Scientist: What stands out at this site?

Colleague: A phenylalanine on a target helix, touched by all three of our nanobody's binding loops. The target is a DUF7344 domain-containing protein from Natrialbaceae. Every structure and verdict here comes from computation, with no assay behind it.

Scientist: The target sequence is MVNTYSRTGSYPIVEDGSGSTFDRLFTVLADQRRRYVLYYLQMTPRDVVQYDQLVTKVAEWETESDTPPTEDHLEEIELALQHHHLPRLEDYGMIDYDPRTKTIRYCDDISKQEWLEQAKTEEIGHNELQG

The starting nanobody, numbered sequentially along its chain, is QVQLQESGGGLVQPGGSLRLSCAASGLTNRFYMMSWYRQAPGKERELVATTMTNGSSTQYADSVKGRFTISRDNAKNTVSLQMNSLKPEDTAVYYCNLRQVVDDELYSYWGQGTQVTVSS

A model of the two together, with the target as the first chain:
Amino acid sequence: MVNTYSRTGSYPIVEDGSGSTFDRLFTVLADQRRRYVLYYLQMTPRDVVQYDQLVTKVAEWETESDTPPTEDHLEEIELALQHHHLPRLEDYGMIDYDPRTKTIRYCDDISKQEWLEQAKTEEIGHNELQG
Amino acid sequence: QVQLQESGGGLVQPGGSLRLSCAASGLTNRFYMMSWYRQAPGKERELVATTMTNGSSTQYADSVKGRFTISRDNAKNTVSLQMNSLKPEDTAVYYCNLRQVVDDELYSYWGQGTQVTVSS
């Protein structure tokens, strides 16, 4: 039952060729937390960011403005980033994660996608795009 | 549980126009992509136009650029395809497609299709 709407035609999209790269990008970017990761990496003036700073910023965007994140929320973000989101982004070639230094390097070629920029504006607004 | 309903197909003369519509129901996610595909007799189904969740990003097949316009009403979960300057080679069954990600897996849903015939 899971992931099997076999009559839905997933294969025609894959066989179209033009949709396979776009489908992979769409799948990676469909998760809001992964979008937040990419937004932070795009906003940072350096190519490399610290993992702990990433966690803090994602938590900030996922909570109400004047409410600090709970300890449980921070822990859940850390587990999800380490075990799910960062490996996914790395497999897709969007980042390189170094667990020894806890640093993330952003791969710049996707930062110019118009769709991603429009999503960023809608989800985090203009308030932190230009200091 | 996602269901798609196309409408607006028909017979039209070359140079004419048609507007297709597709309404989605049963959605639980706000992030999804809607597309139009078409399949002419004896040919493979091909992408015609795609728009993203927020309606801001669109892509078109080269064969329809400048003639077709995809638009989206997110409040009604409806996508439309305005088809102008129609040619006989546009004759096909047009299918609405919706793609969404649930639990990090991609799902694709298809409508039953609507016939467009461009003939003198």
């Amino acid at each position: 039952m899971v992931n099997t709407y076999s009559r839905t035609g997933s294969y025609p999209i894959v066989e179209d060729g033009s949709g396979s790269t776009f489908d992979r990008l769409f799948t990676v970017l469909a998760d809001q937390r992964r979008r937040y990761v990419l937004y932070y990496l795009q906003m940072t003036p350096r190519d490399v960011v610290q993992y702990d700073q990433l966690v803090t910023k994602v938590a900030e965007w996922e909570t109400e403005s004047d409410t600090p994140p709970t300890e449980d929320h921070l822990e859940e973000i850390e587990l999800a980033l380490q075990h799910h989101h960062l490996p996914r982004l790395e497999d897709y070639g969007m980042i390189d994660y170094d667990p020894r230094t806890k640093t993330i390097r952003y791969c710049d070629d996707i930062s110019k996608q118009e769709w991603l920029e429009q999503a960023k504006t809608e989800e985090i607004g203009h308030n932190e795009l230009q200091g | 549980q996602v269901q798609l309903q196309e409408s607006g197909g028909g017979l039209v003369q070359p140079g004419g126009s048609l507007r297709l519509s597709c309404a989605a129901s049963g959605l639980t996610n706000r992030f999804y992509m809607m597309s139009w595909y078409r399949q002419a007799p004896g040919k493979e189904r091909e992408l015609v136009a795609t728009t993203m969740t927020n309606g801001s990003s669109t892509q078109y097949a080269d064969s329809v650029k400048g003639r077709f316009t995809i638009s989206r009403d997110n409040a009604k979960n409806t996508v439309s395809l305005q088809m102008n300057s129609l040619k006989p080679e546009d004759t096909a069954v047009y299918y609405c497609n919706l793609r969404q990600v649930v639990d990090d897996e991609l799902y694709s849903y298809w409508g039953q299709g609507t016939q467009v015939t461009v003939s003198s």

Where does it sit?

Colleague: That phenylalanine is the target's Phe26. Our CDR1 and CDR2 cover it and nearby Phe22 and Trp115, while CDR3 reaches charged residues.

Scientist: The first step, in our CDR2, puts tryptophan in place of Asn54 and leucine in place of Ser57. What happens?

Colleague: Predicted affinity rises, making this the current lead. Asn54 leans only on the target's Glu122, whereas tryptophan also covers Arg35, Ala119 and Glu123. Leucine keeps the target's Trp115 and adds Phe22. Both swaps plausibly bury more surface.

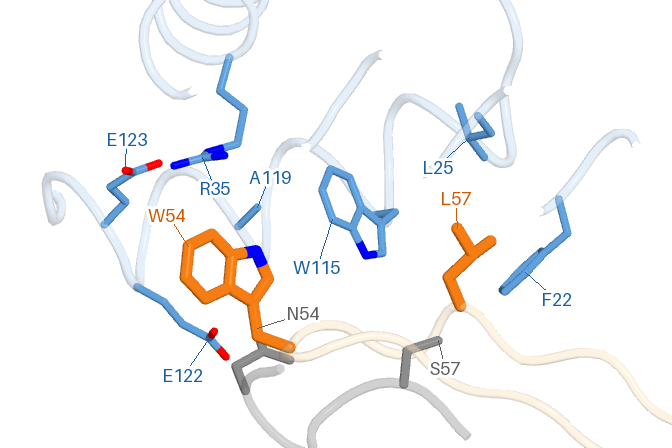
Swaps to Trp54 and Leu57 near target Phe22, Trp115 and Glu122, with old side chains gray, new ones orange and target residues blue. These views use one predicted model apiece and draw its polar contacts as dashes; the discussion ignores those that don't recur across predictions.

Scientist: And valine in place of Tyr32, in CDR1, with alanine in place of Gly55?

Colleague: The prediction is about level, so the lead stays. Old or new, our residue 32 only grazes the target's Phe26, and residue 55 its Trp115.

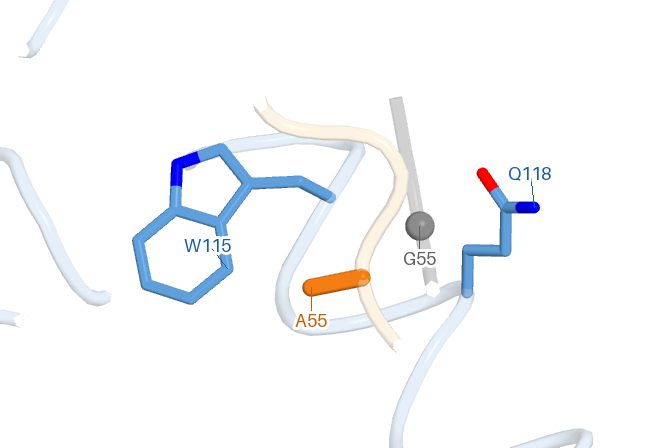
Alanine in place of Gly55, near target Trp115 and Gln118.

Scientist: What about tryptophan in place of Phe31 and phenylalanine in place of Thr58?

Colleague: The calculation has no real preference, and neither swap is kept. Either ring at 31 rests against the target's Arg35, and our Phe58 finds no stable partner.

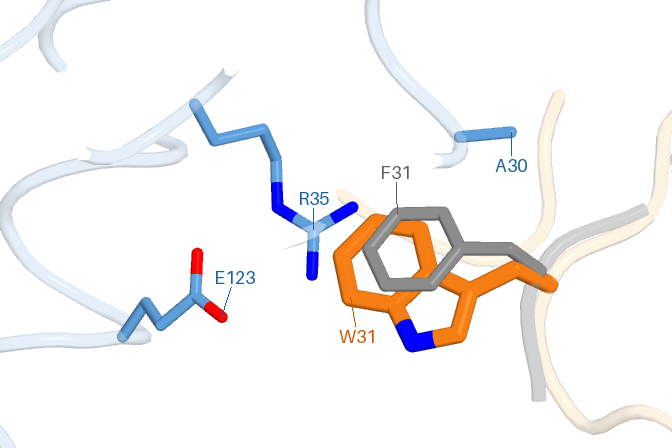
Tryptophan in place of Phe31, near target Ala30, Arg35 and Glu123.

Scientist: Glutamate in place of Gly55, with tyrosine in place of Leu106 in CDR3?

Colleague: Predicted affinity hardly moves, so the lead holds. Tyrosine adds the target's Thr27 to the Phe26 contact, but glutamate only skims Gln118. The nanobody repositions, and our Asp104 loses its salt bridge to target Arg34, perhaps offsetting any gain.

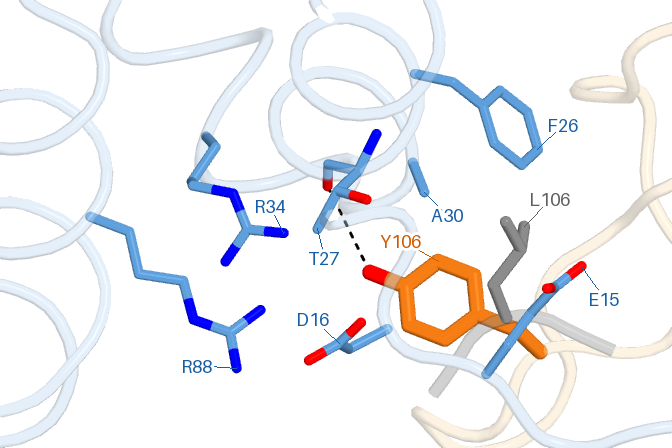
Tyrosine in place of Leu106, near target Phe26 and Thr27.

Scientist: Suppose tyrosine in place of Leu106 comes with leucine in place of Thr50.

Colleague: That pair is disfavored by the calculation and dropped. Residue 50 still meets the target's Phe22, and 106 its Phe26, while our Ser56 loses a backbone hydrogen bond to Gln118. That bond also disappears in level steps, so the contacts leave this unexplained.

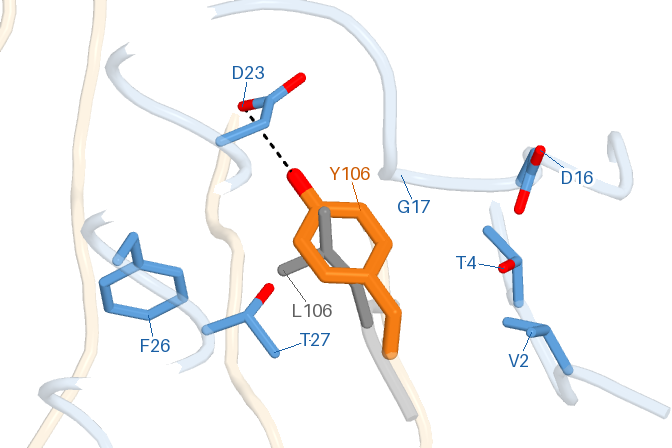
Tyrosine in place of Leu106, near target Asp23, Phe26 and Thr27.

Scientist: How about methionine in place of Tyr32 and methionine in place of Asp104?

Colleague: It comes out behind in the prediction and is discarded. The model cannot place this nanobody reliably. In the lead, our Asp104 forms salt bridges with the target's Arg34 and Arg88 and hydrogen-bonds to His84. Neutral methionine cannot replace that carboxylate, making it the likelier cause.

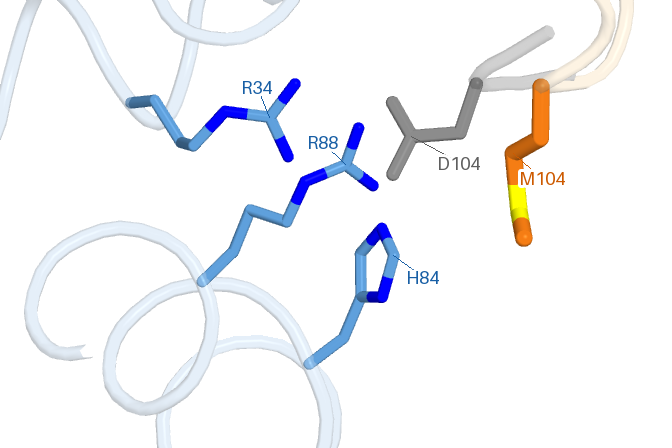
Methionine in place of Asp104, overlaid on the earlier pose near target Arg34, His84 and Arg88.

Scientist: Phenylalanine in place of Ser56, and lysine in place of Arg99 in CDR3?

Colleague: This is predicted to bind more tightly and becomes the current lead. Position 56 trades its backbone bond to the target's Gln118 for nonpolar contact with Trp115 and Ala119. Lysine gives up arginine's salt bridge to target Glu15 but keeps the one to Asp23. The added hydrophobic cover may help, though neither swap is isolated.

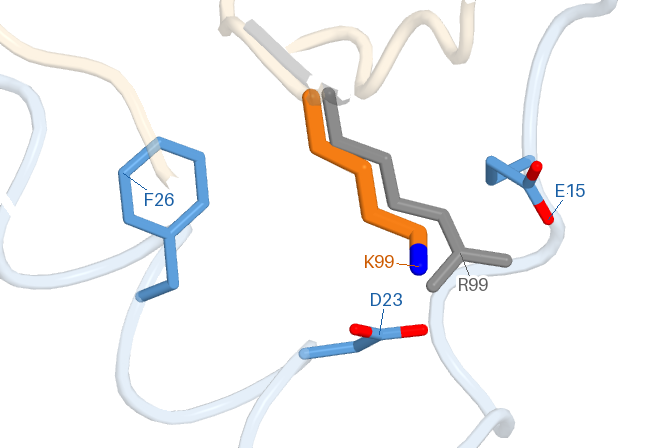
Lysine in place of Arg99, near target Glu15, Asp23 and Phe26.

Scientist: What follows from arginine in place of Tyr32 and phenylalanine in place of Trp54?

Colleague: A computed tie, leaving the lead unchanged. Residue 32 stays peripheral. Phenylalanine keeps the target's Glu122 and Glu123 and exchanges Arg35 for Ala119, while our Phe56 picks up Arg35. A smaller aromatic ring seems adequate here.

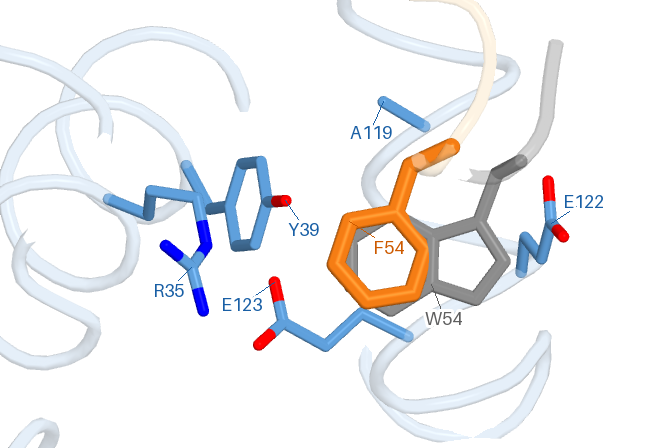
Phenylalanine in place of Trp54, near target Arg35, Ala119, Glu122 and Glu123.

Scientist: Tyrosine in place of Phe31, with phenylalanine in place of Leu106?

Colleague: Predicted affinity falls, and both are set aside. Tyrosine gains a hydrogen bond to the backbone of target Phe26 but leaves Arg35. Our residues 106 and 108 lose hydrogen bonds to the target's Glu15, and our Asp104 loses its bond to His84. Those losses may outweigh the gain.

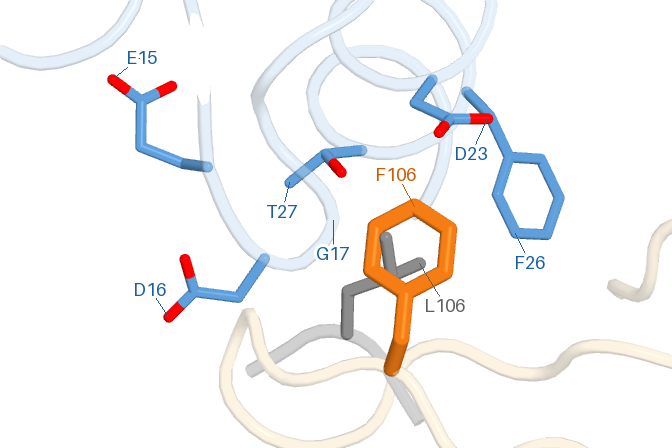
Phenylalanine in place of Leu106, near target Glu15, Asp23 and Phe26.

Scientist: And leucine in place of Gln59, with histidine in place of Lys99?

Colleague: The pair is computed to be unfavorable, so the lead stands. Leucine meets the target's Phe22 just as glutamine does. Histidine, shorter and mostly uncharged, lies against Phe26 as the nanobody moves. The salt bridge to target Asp23 is gone, which probably costs.

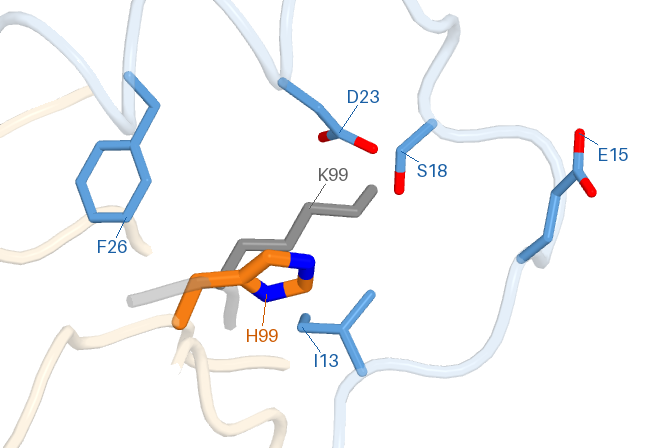
Histidine in place of Lys99, near target Asp23 and Phe26.

Scientist: Isoleucine in place of Gly55 and glutamine in place of Leu106?

Colleague: That comes out ahead in the prediction and is now the current lead. Where glycine has no lasting contact, isoleucine nestles against the target's Leu29, Trp115 and Ala119. In an adjusted pose, residue 106 leaves target Glu15, keeps Phe26, and hydrogen-bonds to Thr27 and the Asp23 backbone. Each suits its surroundings, one greasy and one partly polar, so either could contribute.

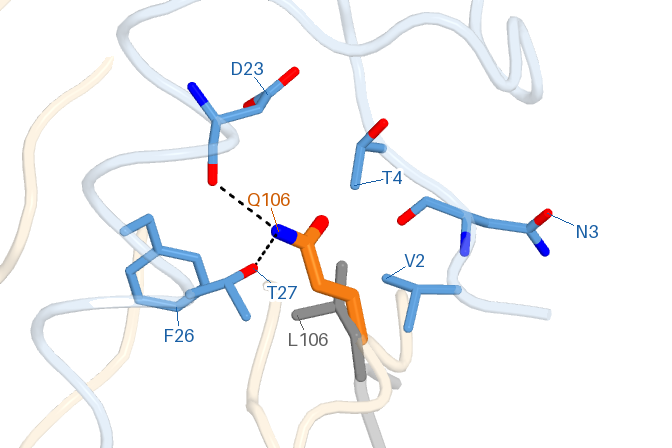
Glutamine in place of Leu106, with the old binder overlaid on the new pose near target Asp23, Phe26 and Thr27.

Scientist: What about glycine in place of Trp54 and glycine in place of Leu57?

Colleague: Predicted affinity falls sharply, and we keep the lead. Position 54 loses the target's Arg35, Glu122 and Glu123, while 57 leaves Trp115 and only brushes Phe22. The nanobody resettles. Removing both side chains probably uncovers the surface and loosens CDR2.

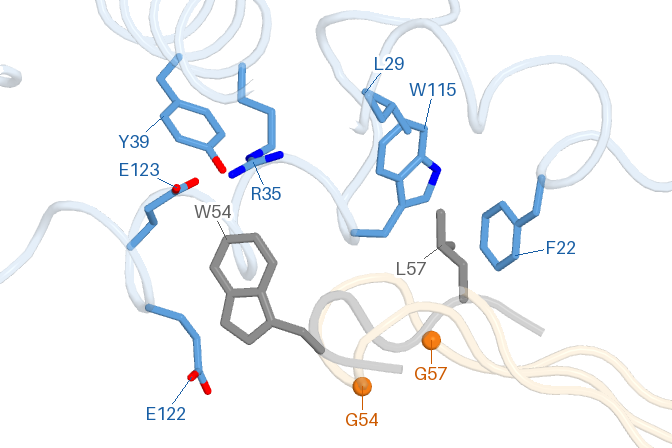
Glycines in place of Trp54 and Leu57, near target Phe22, Arg35, Trp115 and Glu122.

Scientist: Serine in place of Thr50, with tyrosine in place of Leu57?

Colleague: The calculation disfavors them, so neither stays. Serine retains the target's Phe22, and tyrosine adds Leu25 to Phe22 and Trp115. The binding position changes, but the contacts show no clear reason for the loss.

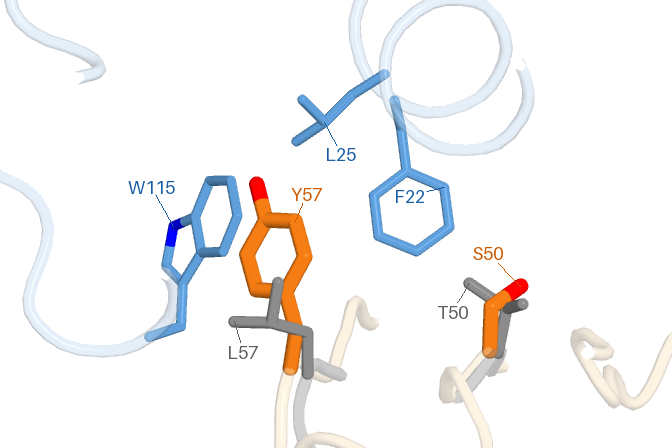
Swaps to Ser50 and Tyr57, with the old binder overlaid on the new pose near target Phe22, Leu25 and Trp115.

Scientist: Phenylalanine in place of Met52, in CDR2, and leucine in place of Ile55?

Colleague: This is predicted to bind much more weakly and is dropped. Phenylalanine touches the same target residues as methionine: Phe22, Leu25, Phe26 and Leu29. But the nanobody moves, and leucine holds only Ala119, losing Leu29 and Trp115. Both swaps stay hydrophobic, so shape probably matters.

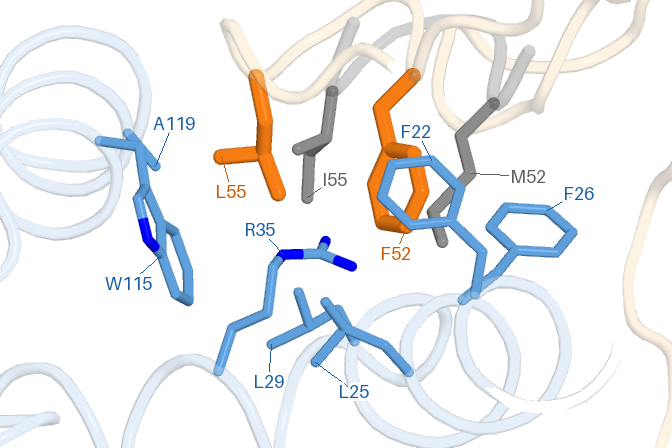
Swaps to Phe52 and Leu55, near target Phe22, Phe26, Leu29 and Trp115.

Scientist: How does leucine in place of Tyr32 fare with tyrosine in place of Lys99?

Colleague: It comes out far behind in the prediction, leaving the lead intact. Residue 32 remains marginal. Tyrosine keeps the target's Phe26 but cannot form a salt bridge with Asp23. In the altered pose, our Phe31 slips off target Phe26, Leu29 and Ala30, so the lysine may help hold the whole arrangement.

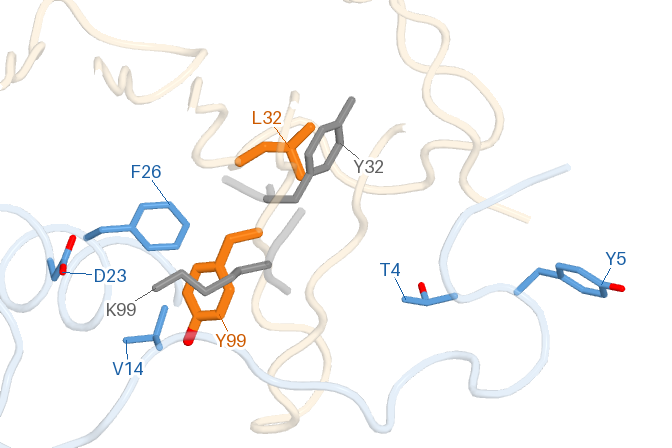
Swaps to Leu32 and Tyr99, near target Asp23 and Phe26.

Scientist: Asparagine in place of Lys99 and tryptophan in place of Gln100?

Colleague: Predicted affinity falls, so both are discarded. The nanobody sits differently, and both new side chains merely graze the target's Phe26, as Gln100 already does. Asparagine lacks lysine's charge and reach, and the Asp23 bridge is again missing.

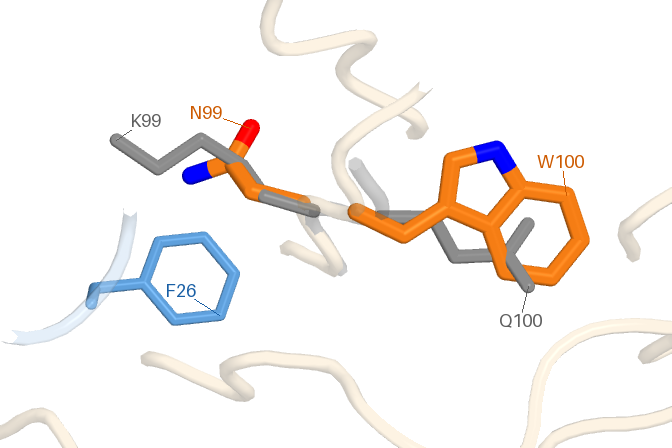
Swaps to Asn99 and Trp100, with the old binder overlaid on the new pose near target Phe26.

Scientist: Alanine in place of Leu57, with glutamine in place of Asp104?

Colleague: These are computed to be unfavorable and are not kept. Alanine retains the target's Phe22 but loses Trp115. Neutral glutamine forfeits the bridges to Arg34 and Arg88 and only skims His84. As the nanobody moves, our Lys99 also parts from target Asp23. Either swap could be responsible.

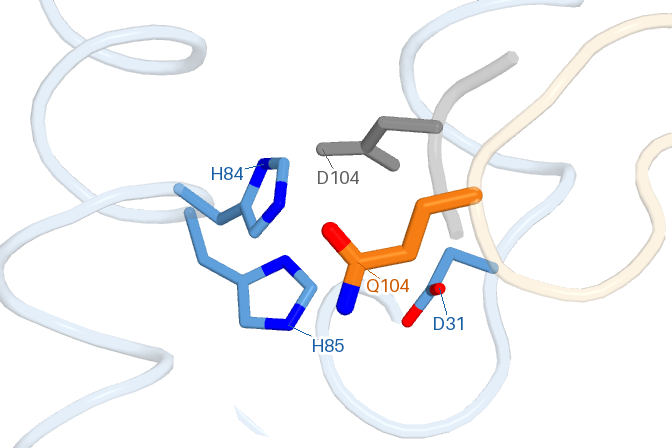
Glutamine in place of Asp104, with the old binder overlaid on the new pose near target Asp31, His84 and His85.

Scientist: And alanine in place of Met52, with glutamine in place of Ser108 in CDR3?

Colleague: The calculation strongly disfavors that, and the lead stands. Alanine reaches none of methionine's hydrophobic partners, and in the displaced nanobody our Ile55 loses target Leu29 and Trp115. Residue 108 is peripheral either way, so the gap at 52 is the likelier cause.

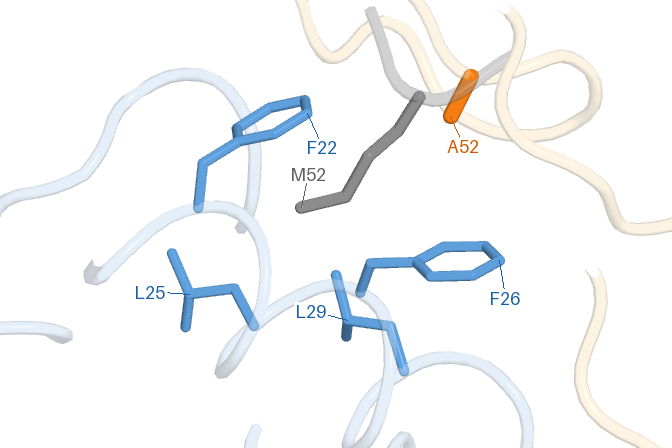
Alanine in place of Met52, near target Phe22, Leu25, Phe26 and Leu29.

Scientist: Which design is best overall?

Colleague: The one carrying Trp54, Ile55, Phe56, Leu57, Lys99 and Gln106. It is predicted to bind far more tightly than the start, with moderate confidence in the modelled interface.

Its sequence is QVQLQESGGGLVQPGGSLRLSCAASGLTNRFYMMSWYRQAPGKERELVATTMTWIFLTQYADSVKGRFTISRDNAKNTVSLQMNSLKPEDTAVYYCNLKQVVDDEQYSYWGQGTQVTVSS

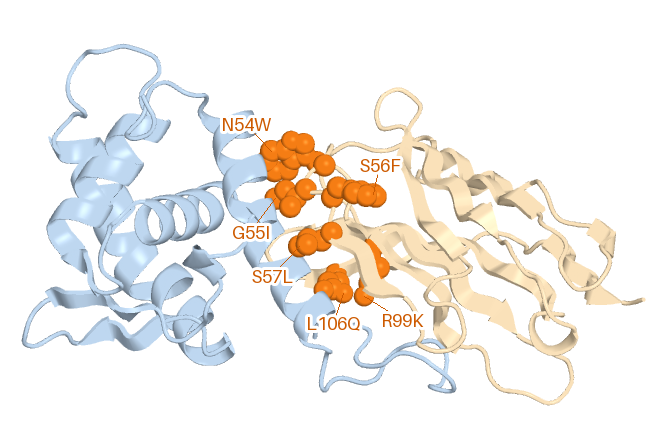
The final complex, with the target pale blue, the binder pale orange and side chains changed from the start as orange spheres.

Scientist: So what does this target want?

Colleague: The predictions favor well-fitted hydrophobic cover over the target's Phe22, Leu25, Phe26, Leu29 and Trp115, supplied by our Phe31, Met33, Met52, Ile55, Leu57 and Val101. They favor an aromatic at our position 54, against target Glu122 and Glu123.

In CDR3, they favor a long positive side chain at 99 for target Asp23, a negative one at 104 for Arg34 and Arg88, and glutamine at 106 for hydrogen bonds around Thr27.

The swaps came in pairs, so individual credit is inferred. Still, the calculations argue against neutralizing our 99 or 104, stripping 52, 54 or 57 down to alanine or glycine, or assuming that a bulkier hydrophobic side chain will fit better.